A tryptophan on a β-strand, grouped with a second tryptophan and two tyrosines, gave this site its aromatic character. The target was a cyclophilin TM1367-like domain-containing protein from Nitrososphaerota, and the binder was a helical miniprotein of 91 residues. All structures and binding outcomes described here were predicted by computer, and none was measured.

Target sequence: MKRIINVVFLDLDNKNVRIELNDALSPKTFKAILDNLPVEVSINKWGEELYTDRTTIAVGQEDNAKTEVNELDVAYWPEGNALCLFYGPTPISKNGKIITYSPVNIIGKIVDSSNKDDILNQIKERAKVIIGKSI

Starting binder: MSERERERRERLRSLAEEIRERAPRFIERAAEELGLSEDELFEIILSGEGASEEFILVFAGVVPLFRAEIVEESPEAPELIDELVRVLAEQ

Folding the sequences together gives this model.
Amino acid sequence: MKRIINVVFLDLDNKNVRIELNDALSPKTFKAILDNLPVEVSINKWGEELYTDRTTIAVGQEDNAKTEVNELDVAYWPEGNALCLFYGPTPISKNGKIITYSPVNIIGKIVDSSNKDDILNQIKERAKVIIGKSI
Amino acid sequence: MSERERERRERLRSLAEEIRERAPRFIERAAEELGLSEDELFEIILSGEGASEEFILVFAGVVPLFRAEIVEESPEAPELIDELVRVLAEQ
Repeated sequence: MKRIINVVFLDLDNKNVRIELNDALSPKTFKAILDNLPVEVSINKWGEELYTDRTTIAVGQEDNAKTEVNELDVAYWPEGNALCLFYGPTPISKNGKIITYSPVNIIGKIVDSSNKDDILNQIKERAKVIIGKSI
Repeated sequence: MSERERERRERLRSLAEEIRERAPRFIERAAEELGLSEDELFEIILSGEGASEEFILVFAGVVPLFRAEIVEESPEAPELIDELVRVLAEQ
């Protein structure tokens, strides 16, 4: 099953990043996210990763959790109750691999990146976002 | 010691000192997570032998795990800490 969601950046004239969620790797996480949208939360940078503050989404590590991810992967980080968007290396990444701090449940990919570089160049620490189902 | 290695140590010292000034509670938390005194933490950061992969992982992880607390102390601290981590990882 697939579902489009948006990360809307309130401080950037509601520019957004579109994400396609799927239930292939992390079906419990997929359901938990959709059941808890919309969320309004601050979003942070860690190298070339965006991740939210703790959300109300509560789900454990799933069997297919990973510590190596691909560019444009979207994941849920159980330890921080956070959604993560990977657009490049984190501070601990090495050997051309994007390395997460601890295991994450892969839930999808960034699929419309026309605004991505613009947003990433303008975002400040703790930018405010609303994450919700596509309109 | 090579000129590149000297510059790296100078960079580490400068970053560590600024973080200590701006975010002393981050330093306290990082030492606690690593099971070290603050003096031991700085000894490792400034060591010519470099930090282990385990040290770097735990140290770097304090930022994402305690982000709100760190930002409340100093809005500039997360960026400084990320840069210190990058320099540490360049061994």

At the outset, the binder's fourth helix lay across the target's aromatic residues W46, Y51, W77 and Y101 and reached a polar edge formed by N44, K45, E125 and R126. Its fifth helix rested against the target loop bearing P91. Each step mutated the current lead, the best design up to that point.

## Step 1: Positions 39 and 85

In D39→E/V85→I, each side chain grew by a carbon. Binder D39, in helix 3, had no lasting contact with the target, while V85, in helix 5, rested on target P91. The pair was expected to weaken binding greatly. The variant could not be placed reliably on the target, so no contacts explained the loss, and the starting design remained the current lead.

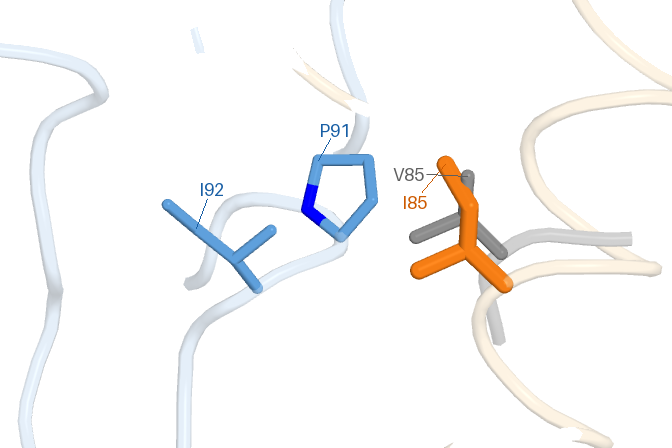
V85→I beside target P91 and I92, with the old side chain in gray, the new one in orange and target residues in blue. Throughout, dashed lines are the polar contacts of just the one model drawn; the text follows the consensus of the predictions, so the two can differ.

## Step 2: Positions 64 and 79

P64→M/E79→A replaced a helix 4 proline lying against target W46, Y51 and W77, and a helix 5 glutamate with no steady target partner. With these mutations, the binder's predicted hold tightened greatly, and the variant became the current lead.

M64 kept the proline's partners, reached target Y101 and hydrogen-bonded through its backbone to Y51. Binder A60 gained target W46, although L57 drew back from target Y101. A flexible, polarizable methionine suits aromatic surroundings, and removing proline may also have steadied the helix. It was the likelier contributor, but neither mutation was tested alone.

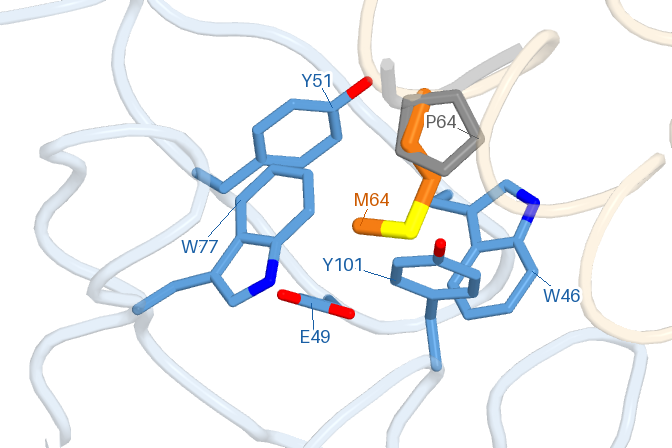
P64→M among target W46, E49, Y51, W77 and Y101.

## Step 3: Positions 61 and 71

G61→F/V71→E altered helix 4, where G61 grazed target Y101 and V71 lay against target E125 and R126. So modified, the binder fell steeply in computed affinity. F61 pressed on Y101, while E71 kept R126 but lost E125. A ring in place of glycine may have shifted the helix, and the new carboxylate may have been unwelcome near E125.

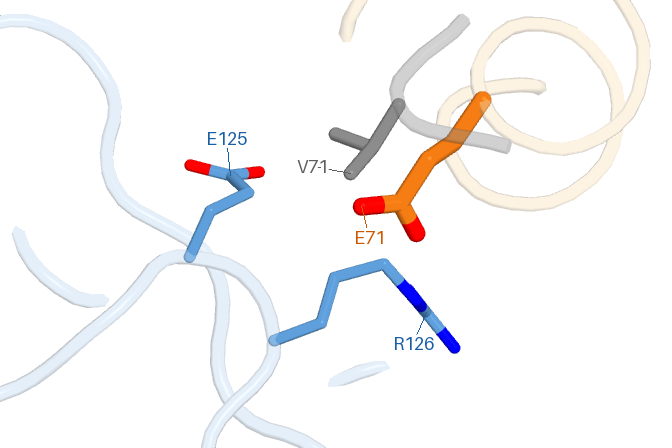
V71→E beside target E125 and R126.

## Step 4: Positions 68 and 71

A68→L/V71→L enlarged two helix 4 residues, the alanine just reaching target R126 and the valine meeting both E125 and R126. The pair was expected to leave binding about as it was, and was not kept. L68 remained marginal, and L71 retained only R126. Binder L57 and A60 gained target Y101 while helix 5 slipped from target P91, so gains and losses may have cancelled.

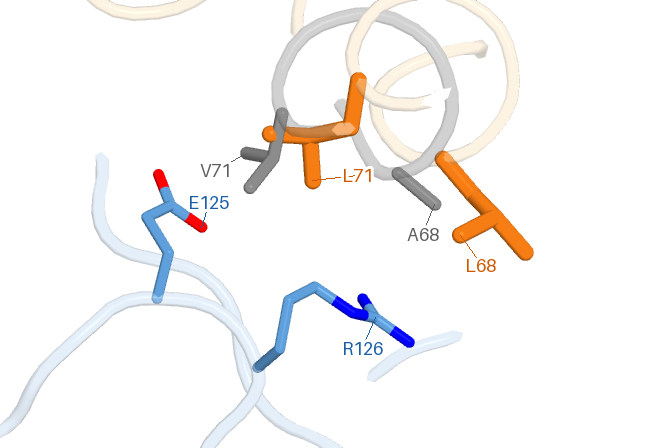
A68→L/V71→L near target E125 and R126.

## Step 5: Positions 65 and 86

L65→T/R86→M changed a helix 4 leucine resting on target W77 and a helix 5 arginine at the fringe of target P91. With both in place, the modelled hold was essentially unchanged, and the current lead stood. T65 made no persistent contact, whereas M86 settled against P91. Either one nonpolar contact made up for the other, or neither mattered much.

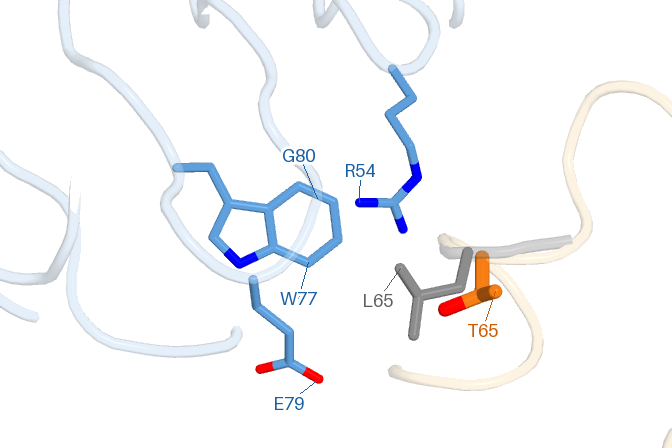
L65→T near target R54, W77, E79 and G80.

## Step 6: Positions 57 and 78

L57→V/P78→W involved two peripheral residues: L57, in helix 4, brushed target I92 and Y101, and P78, in helix 5, brushed target E125. Through these mutations, predicted affinity dropped sharply. No dependable bound arrangement emerged to show why. Valine's modest helix propensity or tryptophan's bulk could have disturbed the binder itself.

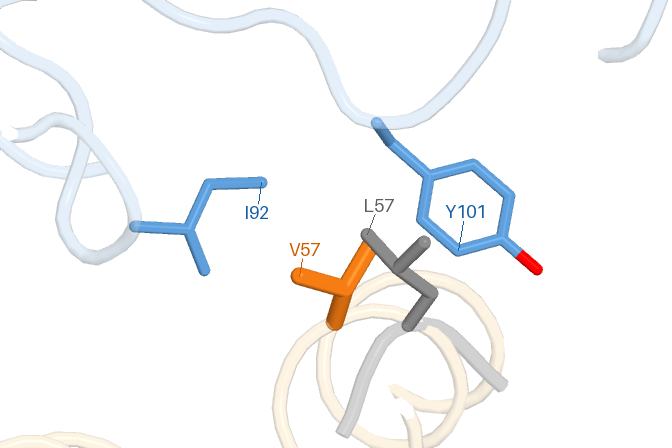
L57→V beside target I92 and Y101.

## Step 7: Positions 64 and 68

M64→P/A68→P put prolines a turn apart in helix 4. M64 had occupied the target's aromatic cluster, and A68 had skimmed target R126. The pair was expected to impair binding severely, and the binder's position became uncertain. Proline lacks the amide hydrogen that helical hydrogen bonding requires, so distortion of the helix probably compounded the loss of methionine.

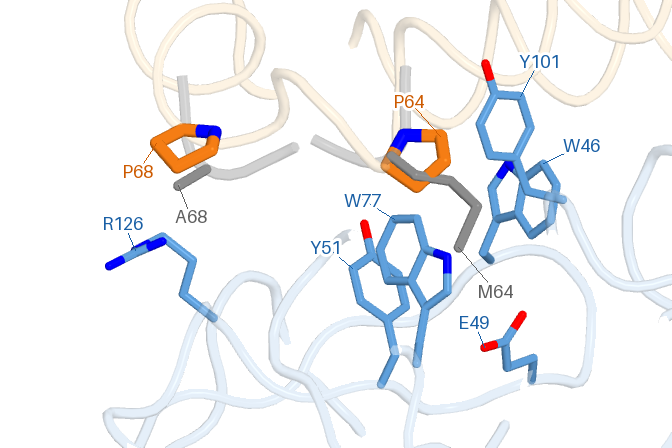
M64→P/A68→P with target W46, Y51, W77, Y101 and R126.

## Step 8: Positions 61 and 67

G61→W/R67→E enlarged the glycine near target Y101 and reversed a charge in helix 4. Binder R67 had lain against target N44 and Y51, hydrogen-bonded to the backbone of K45 and formed a salt bridge with E125. With these mutations, the predicted hold loosened drastically. No trustworthy complex resulted, leaving crowding at Y101 and repulsion from E125 as conjectures.

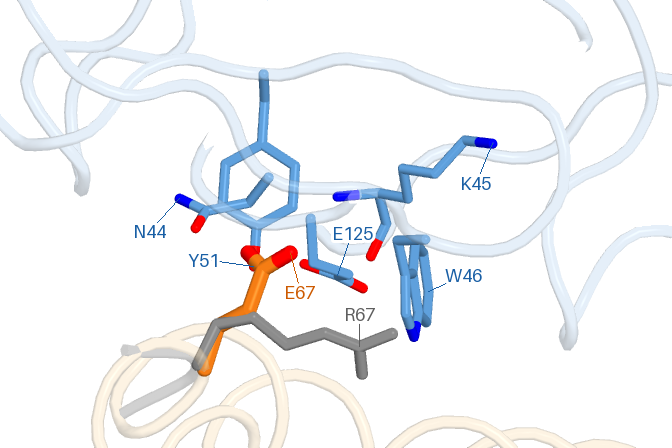
R67→E, laid onto the earlier design's pose, with target N44, K45, Y51 and E125.

## Step 9: Positions 67 and 86

R67→F/R86→V removed the arginine bonded to target K45 and E125, along with the one bordering target P91. Thus altered, the binder lost much of its computed affinity.

F67 touched target N44, E125 and R126 but made no polar bonds, and V86 stayed peripheral. Binder M64 also lost its hydrogen bond to target Y51, and V71 came away from the target. The polar edge apparently needed a hydrogen-bond donor, which the phenylalanine side chain could not supply.

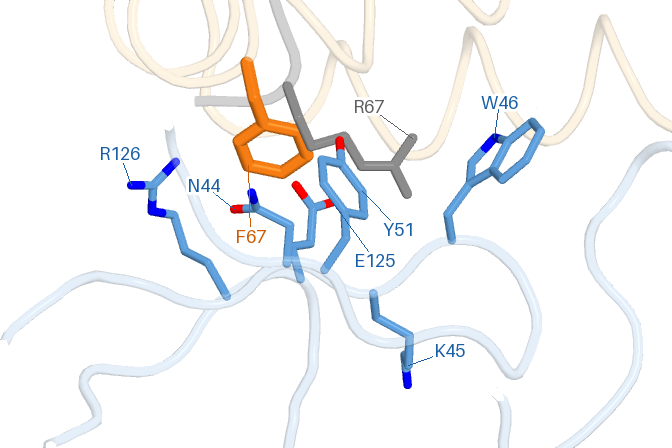
R67→F among target N44, K45, E125 and R126.

## Step 10: Positions 57 and 65

L57→H/L65→F replaced two helix 4 leucines, the first only grazing target I92 and Y101, the second lying on target W77. The pair was expected to improve binding, and it joined P64→M/E79→A in the current lead.

H57 lay against Y101 and hydrogen-bonded to it through both backbone and side chain. F65 spread across target W77, E79 and Y101, while binder A60 and A68 closed onto target Y101 and R126, respectively. Tyrosine offers both a ring and a polar group, and fuller use of Y101 probably explained the gain, though the credit could not be divided.

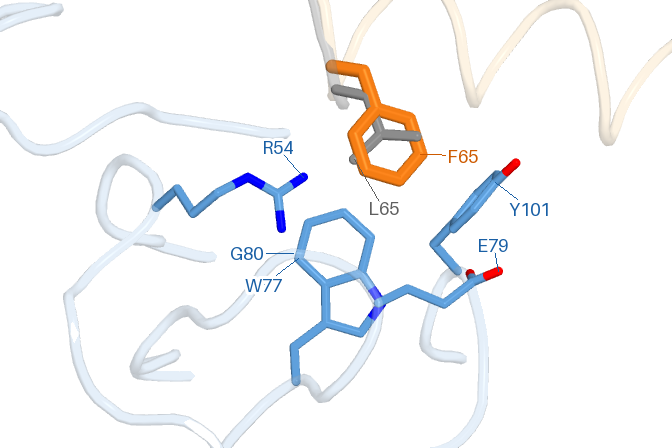
L65→F beside target W77, E79 and Y101.

## Step 11: Positions 61 and 85

G61→L/V85→W added bulk where the binder's glycine had skirted target Y101 and its valine had met target P91. With this pair, the modelled hold slackened greatly.

L61 contacted Y101, and W85 covered target P91 and I92, hydrogen-bonding to the P91 backbone. However, binder H57 lost its backbone bond to Y101, F65 left that tyrosine, and R86 left P91. A side chain at position 61 may have displaced better contacts than it made.

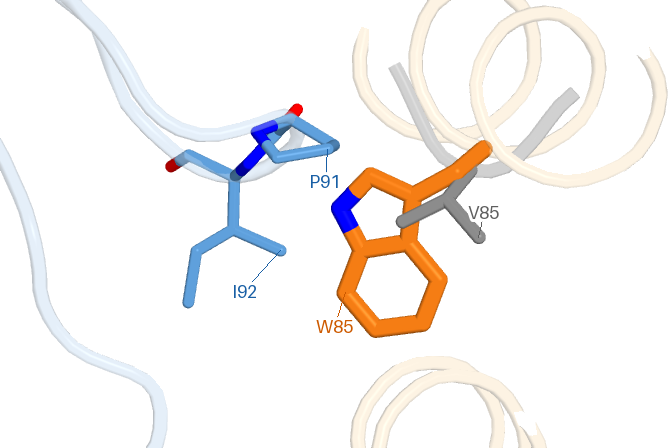
V85→W beside target P91 and I92.

## Step 12: Positions 63 and 67

V63→Y/R67→E changed a helix 4 valine at the margin of target W46 and Y51, and the arginine bonded to target K45 and E125. Through these mutations, the binder's predicted affinity fell.

Y63 leaned on W46 and took over hydrogen bonding to the K45 backbone and E125. E67 bonded to Y51 but brought its negative charge close to E125. The tyrosine seemed to replace part of the arginine's role without offsetting that repulsion.

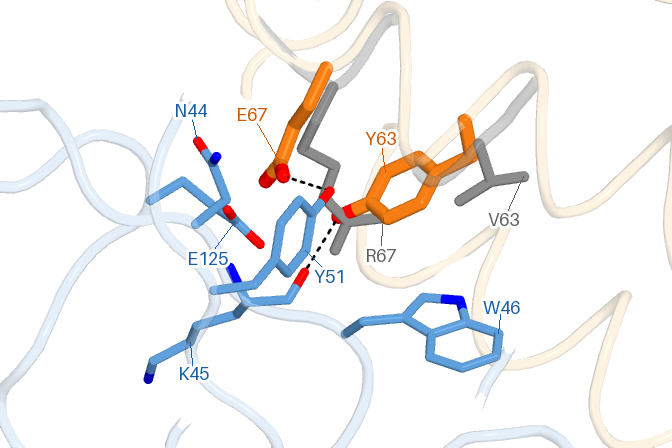
V63→Y/R67→E with target N44, K45, W46, Y51 and E125.

## Step 13: Positions 57 and 82

H57→W/D82→L replaced the histidine bonded to target Y101 and a helix 5 aspartate that touched target P91 and hydrogen-bonded to the backbone of G47. The pair was expected to weaken binding greatly. The variant found no well-defined position on the target. Both original residues had made directional polar contacts, and losing either could have contributed.

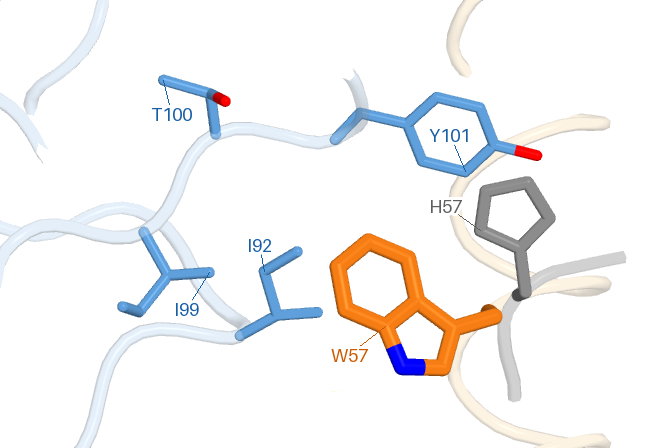
H57→W near target I92, I99, T100 and Y101.

## Step 14: Positions 63 and 67

V63→A/R67→Y trimmed the valine bordering target W46 and Y51 and replaced the arginine that engaged target N44, K45 and E125. With these mutations, the computed hold was about the same, and the current lead was retained.

A63 stayed marginal. Y67 lay against target N44, K45 and R126 and hydrogen-bonded to both the K45 backbone and E125. The contrast with phenylalanine suggested that hydrogen bonding mattered more here than positive charge.

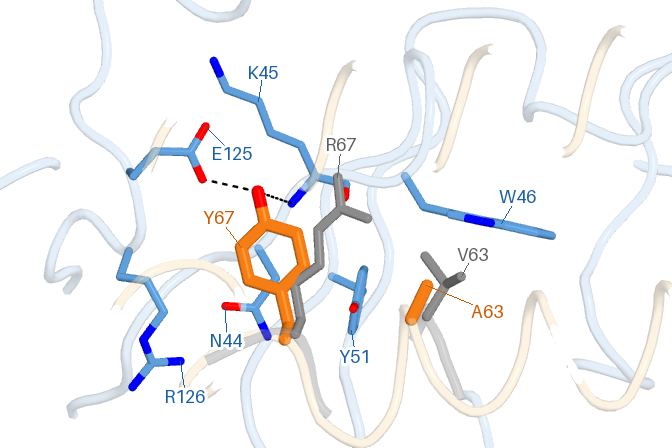
V63→A/R67→Y among target N44, K45, Y51, E125 and R126.

## Step 15: Positions 71 and 82

V71→H/D82→L exchanged the valine against target E125 and R126 and the aspartate at target G47 and P91. So modified, the binder declined in predicted affinity. H71 kept only R126, and L82 turned to target W46, giving up both of the aspartate's partners. Since leucine at position 71 had lost E125 without evident cost, the missing G47 hydrogen bond was the more plausible cause.

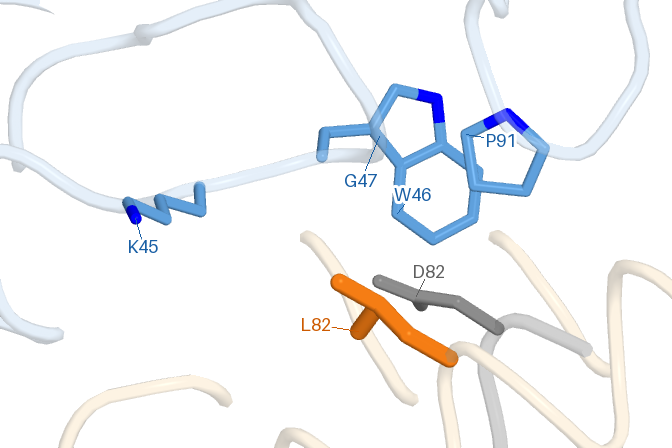
D82→L near target K45, W46, G47 and P91.

## Step 16: Positions 56 and 67

I56→K/R67→Y changed a helix 4 isoleucine lightly touching target I92, and again the arginine bonded to target K45 and E125. The pair was expected to reduce binding sharply.

Binder K56 came close to the like charge of target K94. Y67 bonded to E125 but not to K45, and binder H57 lost its backbone bond to target Y101. Because Y67 had been tolerated alongside A63, repulsion between the lysines was the stronger suspect.

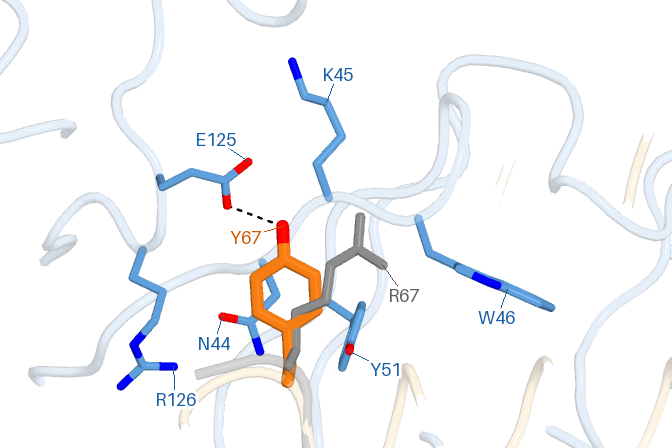
R67→Y with target N44, K45, E125 and R126.

## Step 17: Positions 57 and 64

H57→Y/M64→Y put tyrosines in place of the histidine on target Y101 and the methionine in the target's aromatic cluster. With them, the predicted hold loosened.

Y57 stayed on Y101 and kept the backbone bond, but lacked histidine's side-chain bond. Y64 preserved methionine's contacts and added a hydrogen bond to target E49. The lost bond at position 57, or a rigid ring at 64, may have outweighed that addition.

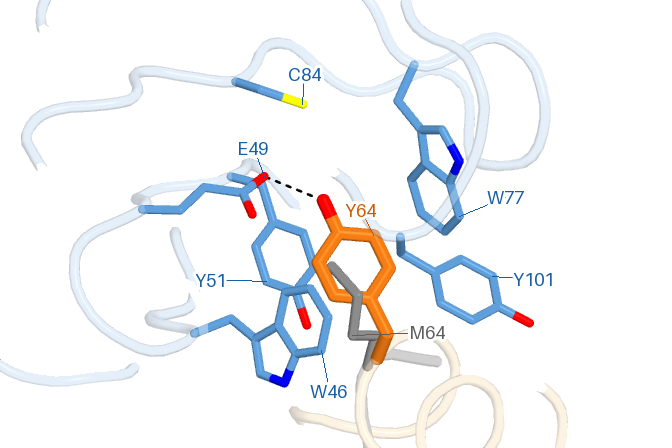
M64→Y among target W46, E49, Y51, W77 and Y101.

## Step 18: Positions 60 and 64

A60→F/M64→F set rings on successive turns of helix 4, where A60 had met target Y101 and M64 the whole aromatic cluster. Through these mutations, modelled affinity fell steeply.

F60 spanned target W46, P91, I92 and Y101, and F64 retained the aromatic partners. Yet the backbone bond from position 64 to target Y51 disappeared, as did the bond from binder R67 to target K45. The combined bulk probably pushed the helix out of its close fit.

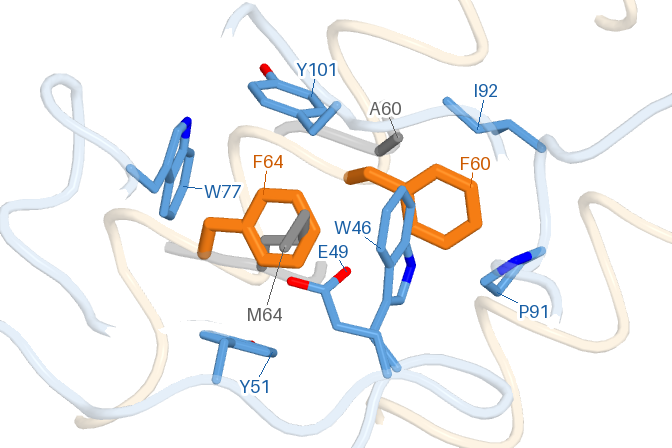
A60→F/M64→F with target W46, Y51, W77, P91, I92 and Y101.

## Step 19: Positions 64 and 65

M64→R/F65→V replaced the methionine in the target's aromatic cluster and the phenylalanine covering target W77, E79 and Y101. The pair was expected to leave binding much as it was, and was not adopted.

R64 kept methionine's contacts and added a salt bridge to target E49, while V65 had no stable partner. Arginine is long, flexible and well suited to aromatic faces, and its salt bridge may have compensated for the missing ring.

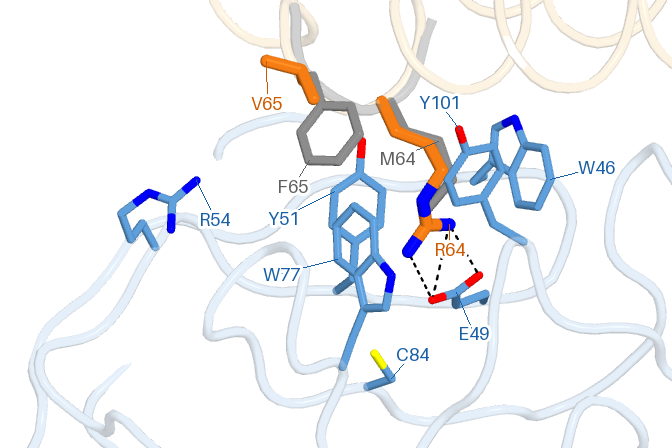
M64→R/F65→V among target W46, E49, Y51, W77 and Y101.

## The final design and its site

The best design overall came from step 10. It carried L57→H/P64→M/L65→F/E79→A and was predicted to bind far better than the starting binder, with a confidently modelled interface.

Final binder: MSERERERRERLRSLAEEIRERAPRFIERAAEELGLSEDELFEIILSGEGASEEFIHVFAGVVMFFRAEIVEESPEAPALIDELVRVLAEQ

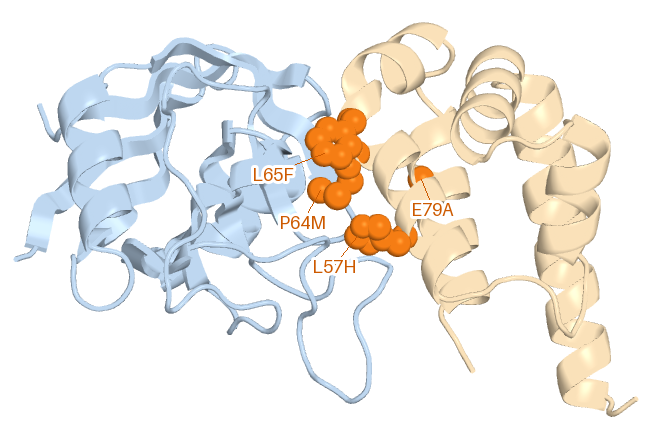
The final complex, with the target in pale blue, the binder in pale orange and side chains differing from the start as orange spheres.

Because mutations came in pairs, the preferences of single positions remained inferences. The predictions favored an unbroken helix lying close across the target's W46, Y51, W77 and Y101, with a long, flexible side chain at binder position 64: methionine, or arginine reaching target E49. Around target Y101, they favored a hydrogen-bonding histidine at 57 and small residues at 60 and 61. Phenylalanine at 65 broadened the contact, although smaller residues were tolerated there.

At the polar edge, the predictions favored a donor at binder position 67, arginine or tyrosine, that reached both the backbone of target K45 and E125, with an aliphatic residue at 71. On helix 5, they favored aspartate at 82 for the backbone of target G47 and a compact valine at 85 for target P91. They disfavored prolines within helix 4, like charges near target K94 or E125, and bulk at binder positions 60, 61 or 85, especially where new contact came at the expense of existing hydrogen bonds.